The target was an endospore appendages core domain-containing protein from Bacillaceae. Its binding site was a patch of strands and loops, rich in threonine, glycine and alanine, with a glutamate as its only charged side chain.

Target sequence: MCCNNSNCAPQAQLFQECISGNFLGTGTIVTVWSAAAGQYSQGTFSLFNSASSATNATGTINGATEIIAAPGSTVSQSVSTPTAFAITAATGDNGTYCITLYKRVLA

Starting nanobody (VHH) sequence: EVQLVESGGGLVQPGGSLTLSCAASGFTSSSNSLAWYRQAPGKKRELVAYIRTSGSTSYMKSVKGRFTISRDNAKNSVYLQMNSLRAEDTAVYYCAAVLLKEFRTYWGQGTLVTVSS

Residues are numbered sequentially along each chain, not by an antibody scheme. At the start, the binder's CDR1 and CDR2 both met target E66, CDR2 also reached target N56 and T58, and CDR3 lay over target I29 and T60. All structures and outcomes here were computed, and none was measured.

## Variant 1: F103A

The CDR3 mutation F103A was predicted to boost binding. The phenylalanine had rested against target I29, G63, A84 and A86, whereas alanine reached only I29. Lost contacts do not explain a gain, though the ring may have been an awkward fit. F103A was carried forward.

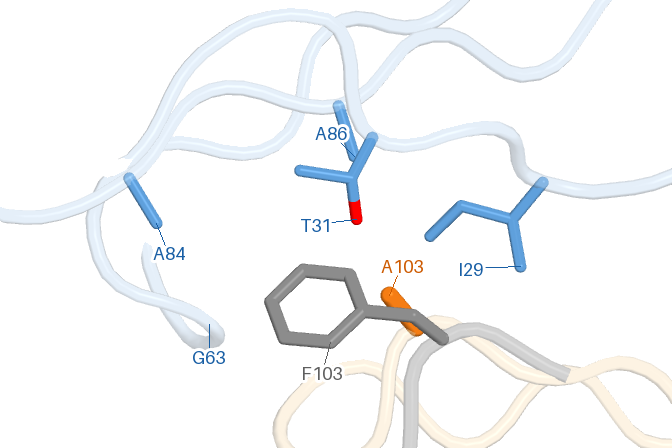
Binder F103A is shown with the old side chain in gray, the new one in orange, and target I29, G63, A84 and A86 in blue. Here and below, any dashes link polar atoms that lie close in one sampled model; the text goes by what most predictions agree on, which may be fewer bonds.

## Variant 2: T53Y

T53Y, in CDR2, greatly underperformed the best design so far in silico. Threonine had hydrogen-bonded to target E66 through both backbone and side chain, and with tyrosine no reliable complex was predicted. Tyrosine also has a hydroxyl, but probably held it too far out to reproduce that arrangement.

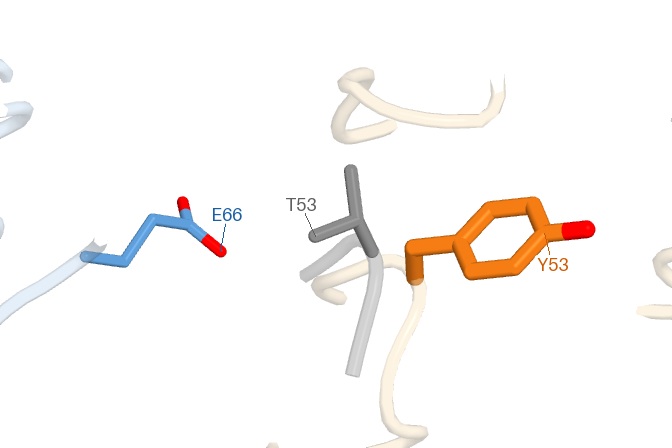
Binder T53Y is shown beside target E66.

## Variant 3: S33W

With S33W in CDR1, the nanobody was far less likely to bind, by the model. Serine had supplied another hydrogen bond to target E66. The variant could not be placed with confidence, perhaps because a bulky indole could not fit where the small hydroxyl had sat.

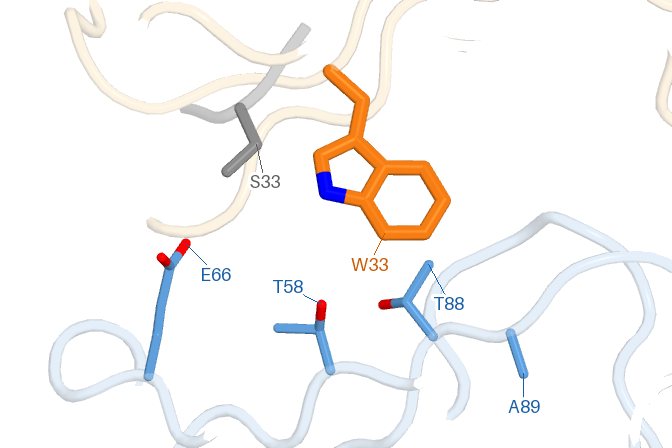
Binder S33W appears with target T58, E66, T88 and A89.

## Variant 4: T105Y

T105Y was computed to be strongly unfavorable. This CDR3 threonine had nestled against T28 in a target loop, and replacing it left the binding geometry uncertain. An aromatic ring plausibly needed more room than the loop allowed.

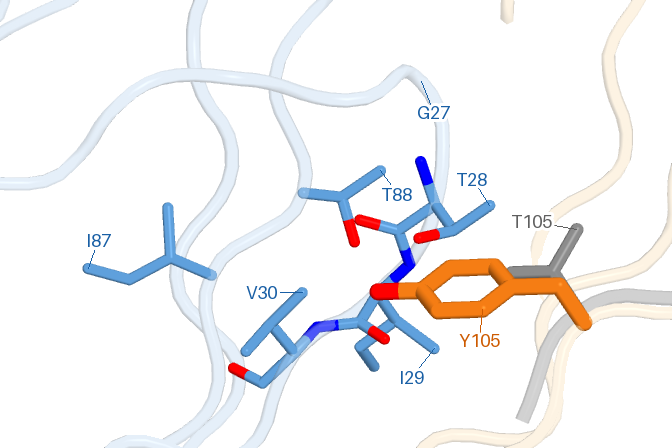
The T105Y variant is laid onto the earlier design's pose, near target G27, T28, I29 and T88.

## Variant 5: K101T

Also in CDR3, K101T was predicted to diminish binding sharply. Lysine had only grazed target G63, so its contacts do not explain why the variant lacked a dependable pose. A beta-branched threonine may have altered the shape of the binder's loop.

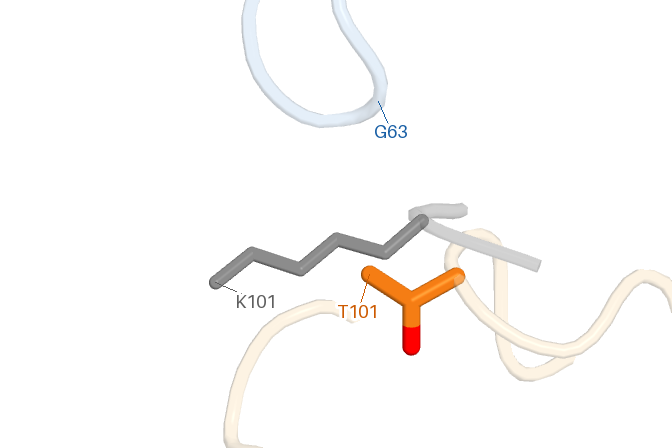
Binder K101T is drawn next to target G63.

## Variant 6: S58G

The CDR2 variant S58G underperformed by a wide margin in silico. Serine had formed a hydrogen bond with target N56, and glycine gave no convincing complex. Removing the polar side chain, and perhaps loosening the backbone, could account for this.

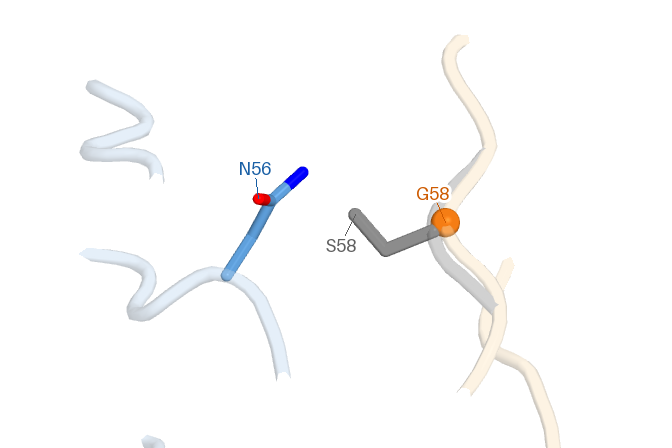
The S58G variant is overlaid on the earlier design's pose, beside target N56.

## Variant 7: T105F

T105F made binding much less likely, by the model. The threonine's contact with target T28 gave way to an unresolved binding mode. Since phenylalanine fared like tyrosine, the likelier cause was their shared ring rather than tyrosine's hydroxyl.

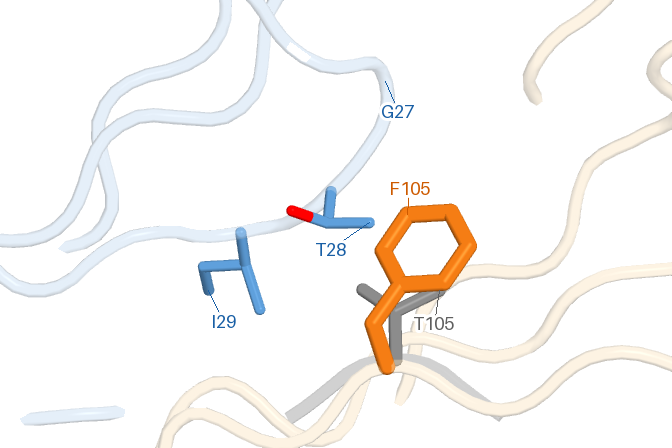
The T105F variant is placed on the earlier design's pose, with target G27, T28 and I29.

## Variant 8: V98L

V98L, in CDR3, was computed to be roughly neutral. Leucine kept valine's hydrophobic contact with target I29 and also reached target T88, while binder Y50 lost its own contact with T88. The gain and loss may have cancelled, and valine stayed.

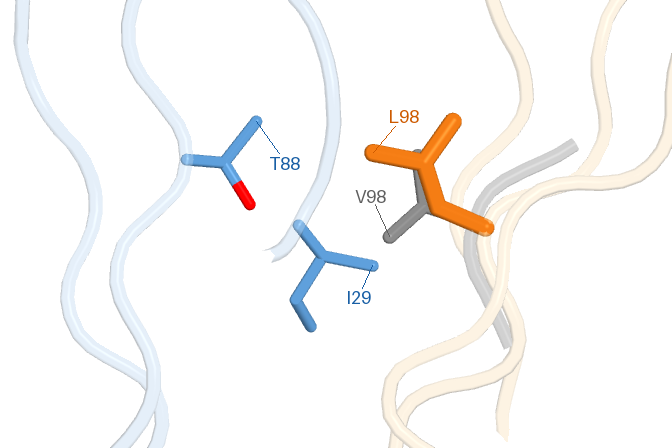
Binder V98L is shown with target I29 and T88.

## Variant 9: V98F

A large drop in binding was predicted for V98F. Valine had sat against target I29, but phenylalanine yielded no trustworthy arrangement. Taken with the leucine result, this suggested room for a slightly longer aliphatic chain but not for a rigid ring.

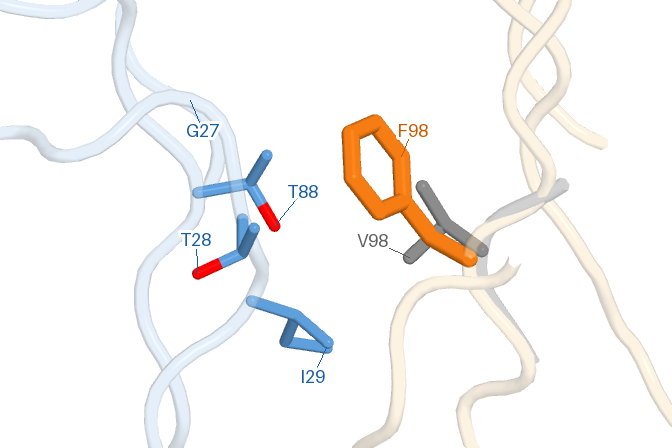
The V98F variant is laid onto the earlier design's pose, near target G27, T28, I29 and T88.

## Variant 10: L100K

L100K underperformed heavily in silico. The CDR3 leucine had covered target T60, G63 and E66, and the lysine variant found no well-defined pose. Although lysine can pair with glutamate, this position seemed to depend on leucine's branched, nonpolar surface.

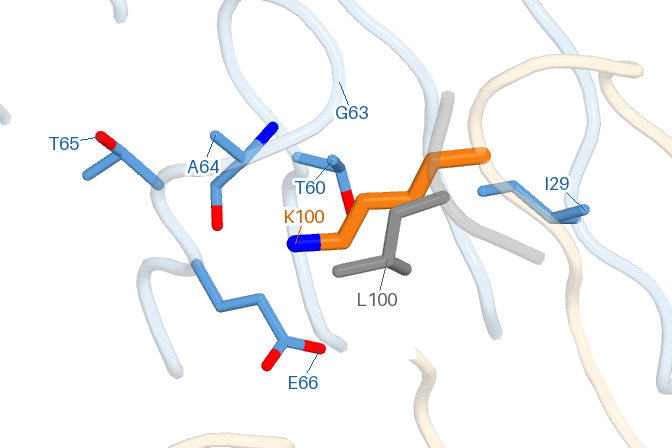
The L100K variant is overlaid on the earlier design's pose, with target T60, G63, A64 and E66.

## Variant 11: Y50S

In CDR2, Y50S was computed to be highly unfavorable. The tyrosine had leaned on target T88, and without it the nanobody's placement became unreliable. Serine was probably too short to span that gap. The best design so far still carried only F103A.

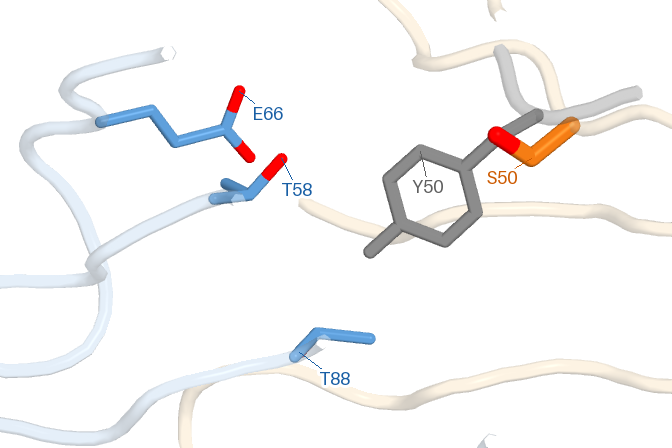
Binder Y50S appears with target T58, E66 and T88.

## Variant 12: S58D

S58D far outperformed the best design so far in silico and was carried forward. Aspartate kept the hydrogen bond to target N56 and added close packing against it. A carboxylate is a good acceptor for an asparagine amide, which may explain the gain. Elsewhere, binder L47 came into contact with target T55, while hydrogen bonds from binder Y37 to the target G27 backbone and from binder T53 to target E66 were lost.

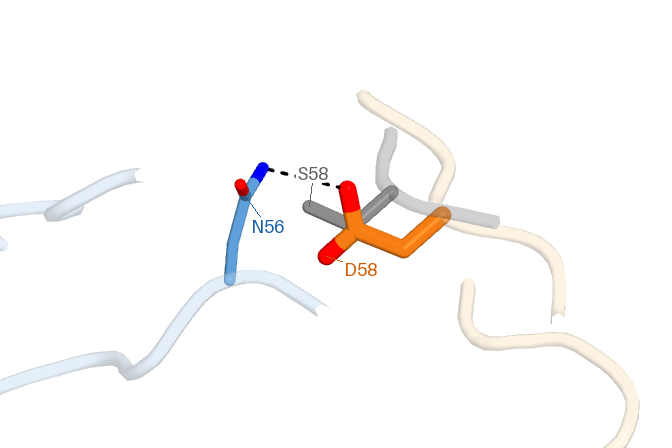
Binder S58D is drawn beside target N56.

## Variant 13: T105N

T105N was predicted to diminish binding. Like threonine, asparagine touched target T28 and hydrogen-bonded to the backbone of target I29. Binder Y37 regained its bond to target G27 and binder A103 met target I29, but binder L47 parted from target T55. These contacts do not clearly explain the decline, though a small shift of the nanobody may have contributed.

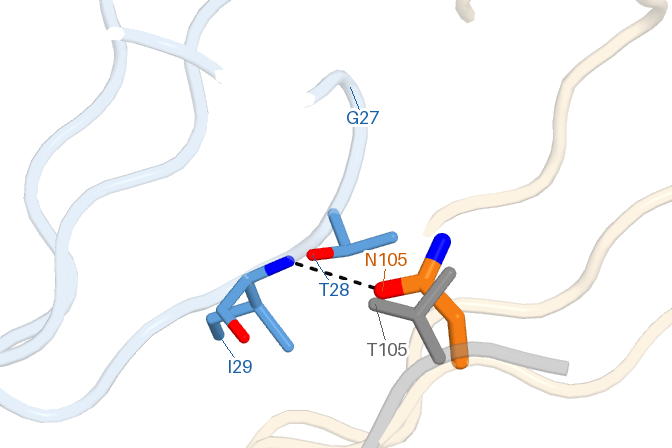
Binder T105N is shown with target G27, T28 and I29.

## Variant 14: T105F

Tried again with D58 in the binder, T105F was computed to be very unfavorable. Phenylalanine still lay against target T28, but the hydrogen bond to the target I29 backbone disappeared, as did the contact between binder L47 and target T55. Every substitution here was consistent with a preference for threonine's compact, polar shape.

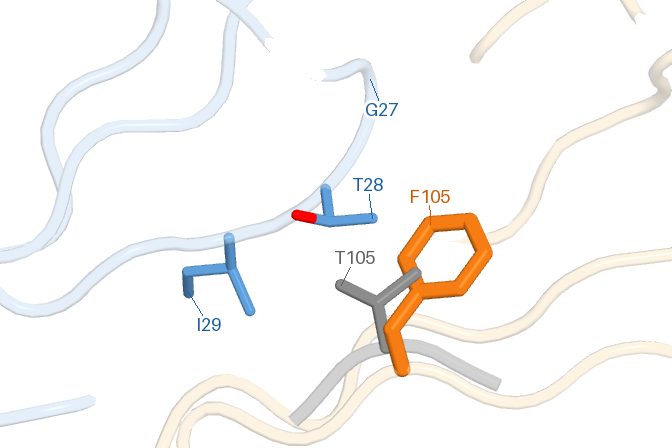
Binder T105F appears beside target G27, T28 and I29.

## Variant 15: R52Y

The CDR2 mutation R52Y made the nanobody more likely to bind, by the model, and was kept. Arginine had hydrogen-bonded to target T58 and lain along target E66 and I68. Tyrosine gave up that bond but packed against all three. Its binder neighbor T53 also recovered its hydrogen bonds to target E66 and pressed against it. A flat ring may have suited these strands better than a flexible, charged chain.

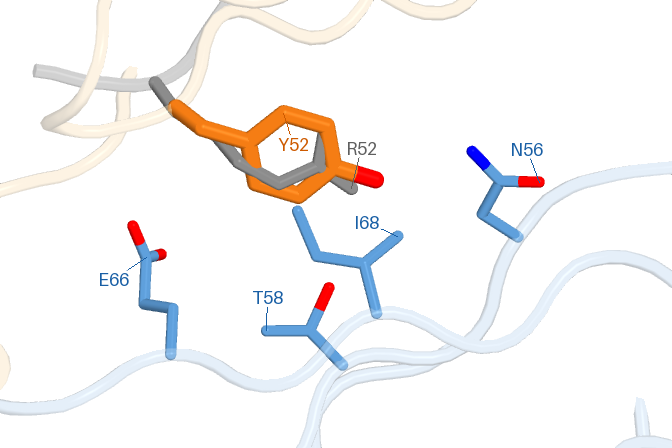
Binder R52Y is drawn with target N56, T58, E66 and I68.

## Variant 16: S33W

Repeated on the updated design, S33W again underperformed severely in silico. Serine had still been hydrogen-bonded to target E66, and tryptophan produced no credible complex. The same result in two backgrounds pointed to a local need for a small, polar residue.

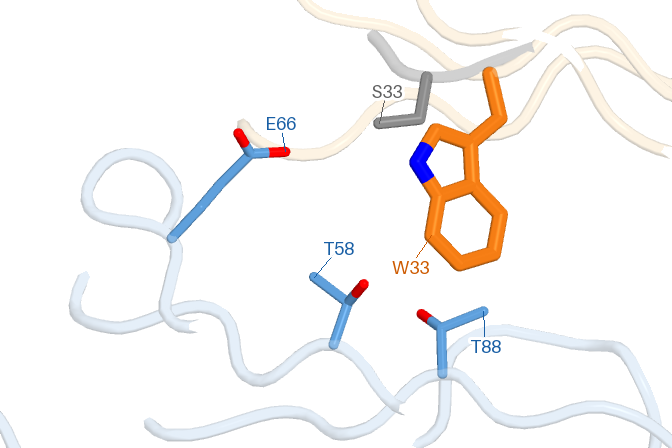
Binder S33W is shown near target T58, E66 and T88.

## Variant 17: Y59H

Y59H, in CDR2, left predicted binding essentially unchanged. Tyrosine had merely brushed target T55, and histidine made no consistent contact with the target. The position appeared peripheral, and tyrosine was retained.

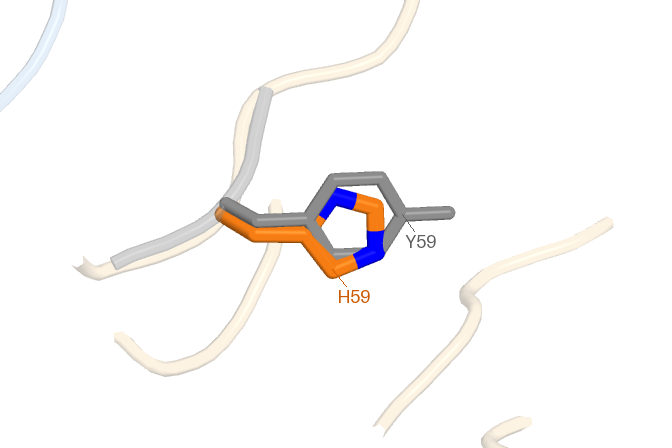
Binder Y59H is shown with no target residue close enough to be drawn.

## The best design and what the target favored

The best design overall combined F103A, S58D and R52Y, and it far outperformed the start in silico, with a confidently predicted interface.

Final sequence: EVQLVESGGGLVQPGGSLTLSCAASGFTSSSNSLAWYRQAPGKKRELVAYIYTSGSTDYMKSVKGRFTISRDNAKNSVYLQMNSLRAEDTAVYYCAAVLLKEARTYWGQGTLVTVSS

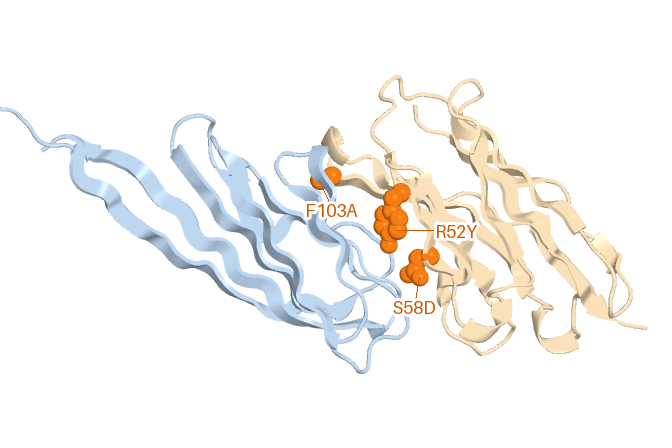
The final complex is shown with the target in pale blue, the binder in pale orange, and the side chains that differ from the start as orange spheres.

The predictions favored short polar side chains at the hydrogen-bonding sites: binder S33 and T53 at target E66, binder D58 at target N56, and binder T105 at the target I29 backbone. For packing, they favored tyrosines at binder positions 50 and 52 over the target's strands, valine or leucine at 98 against target I29, and leucine at 100 against target T60, A64 and E66. Binder K101 added a backbone hydrogen bond to target G63, while framework residues Y37, K44, R45, L47 and W107 met the target's loops.

The predictions disfavored aromatic rings at binder positions 33, 53, 98 and 105, and preferred alanine to phenylalanine at 103. They also argued against serine at 50, glycine at 58, lysine at 100, threonine at 101 and, less strongly, asparagine at 105. Around target E66, they favored small hydroxyl groups and close packing over positive charge.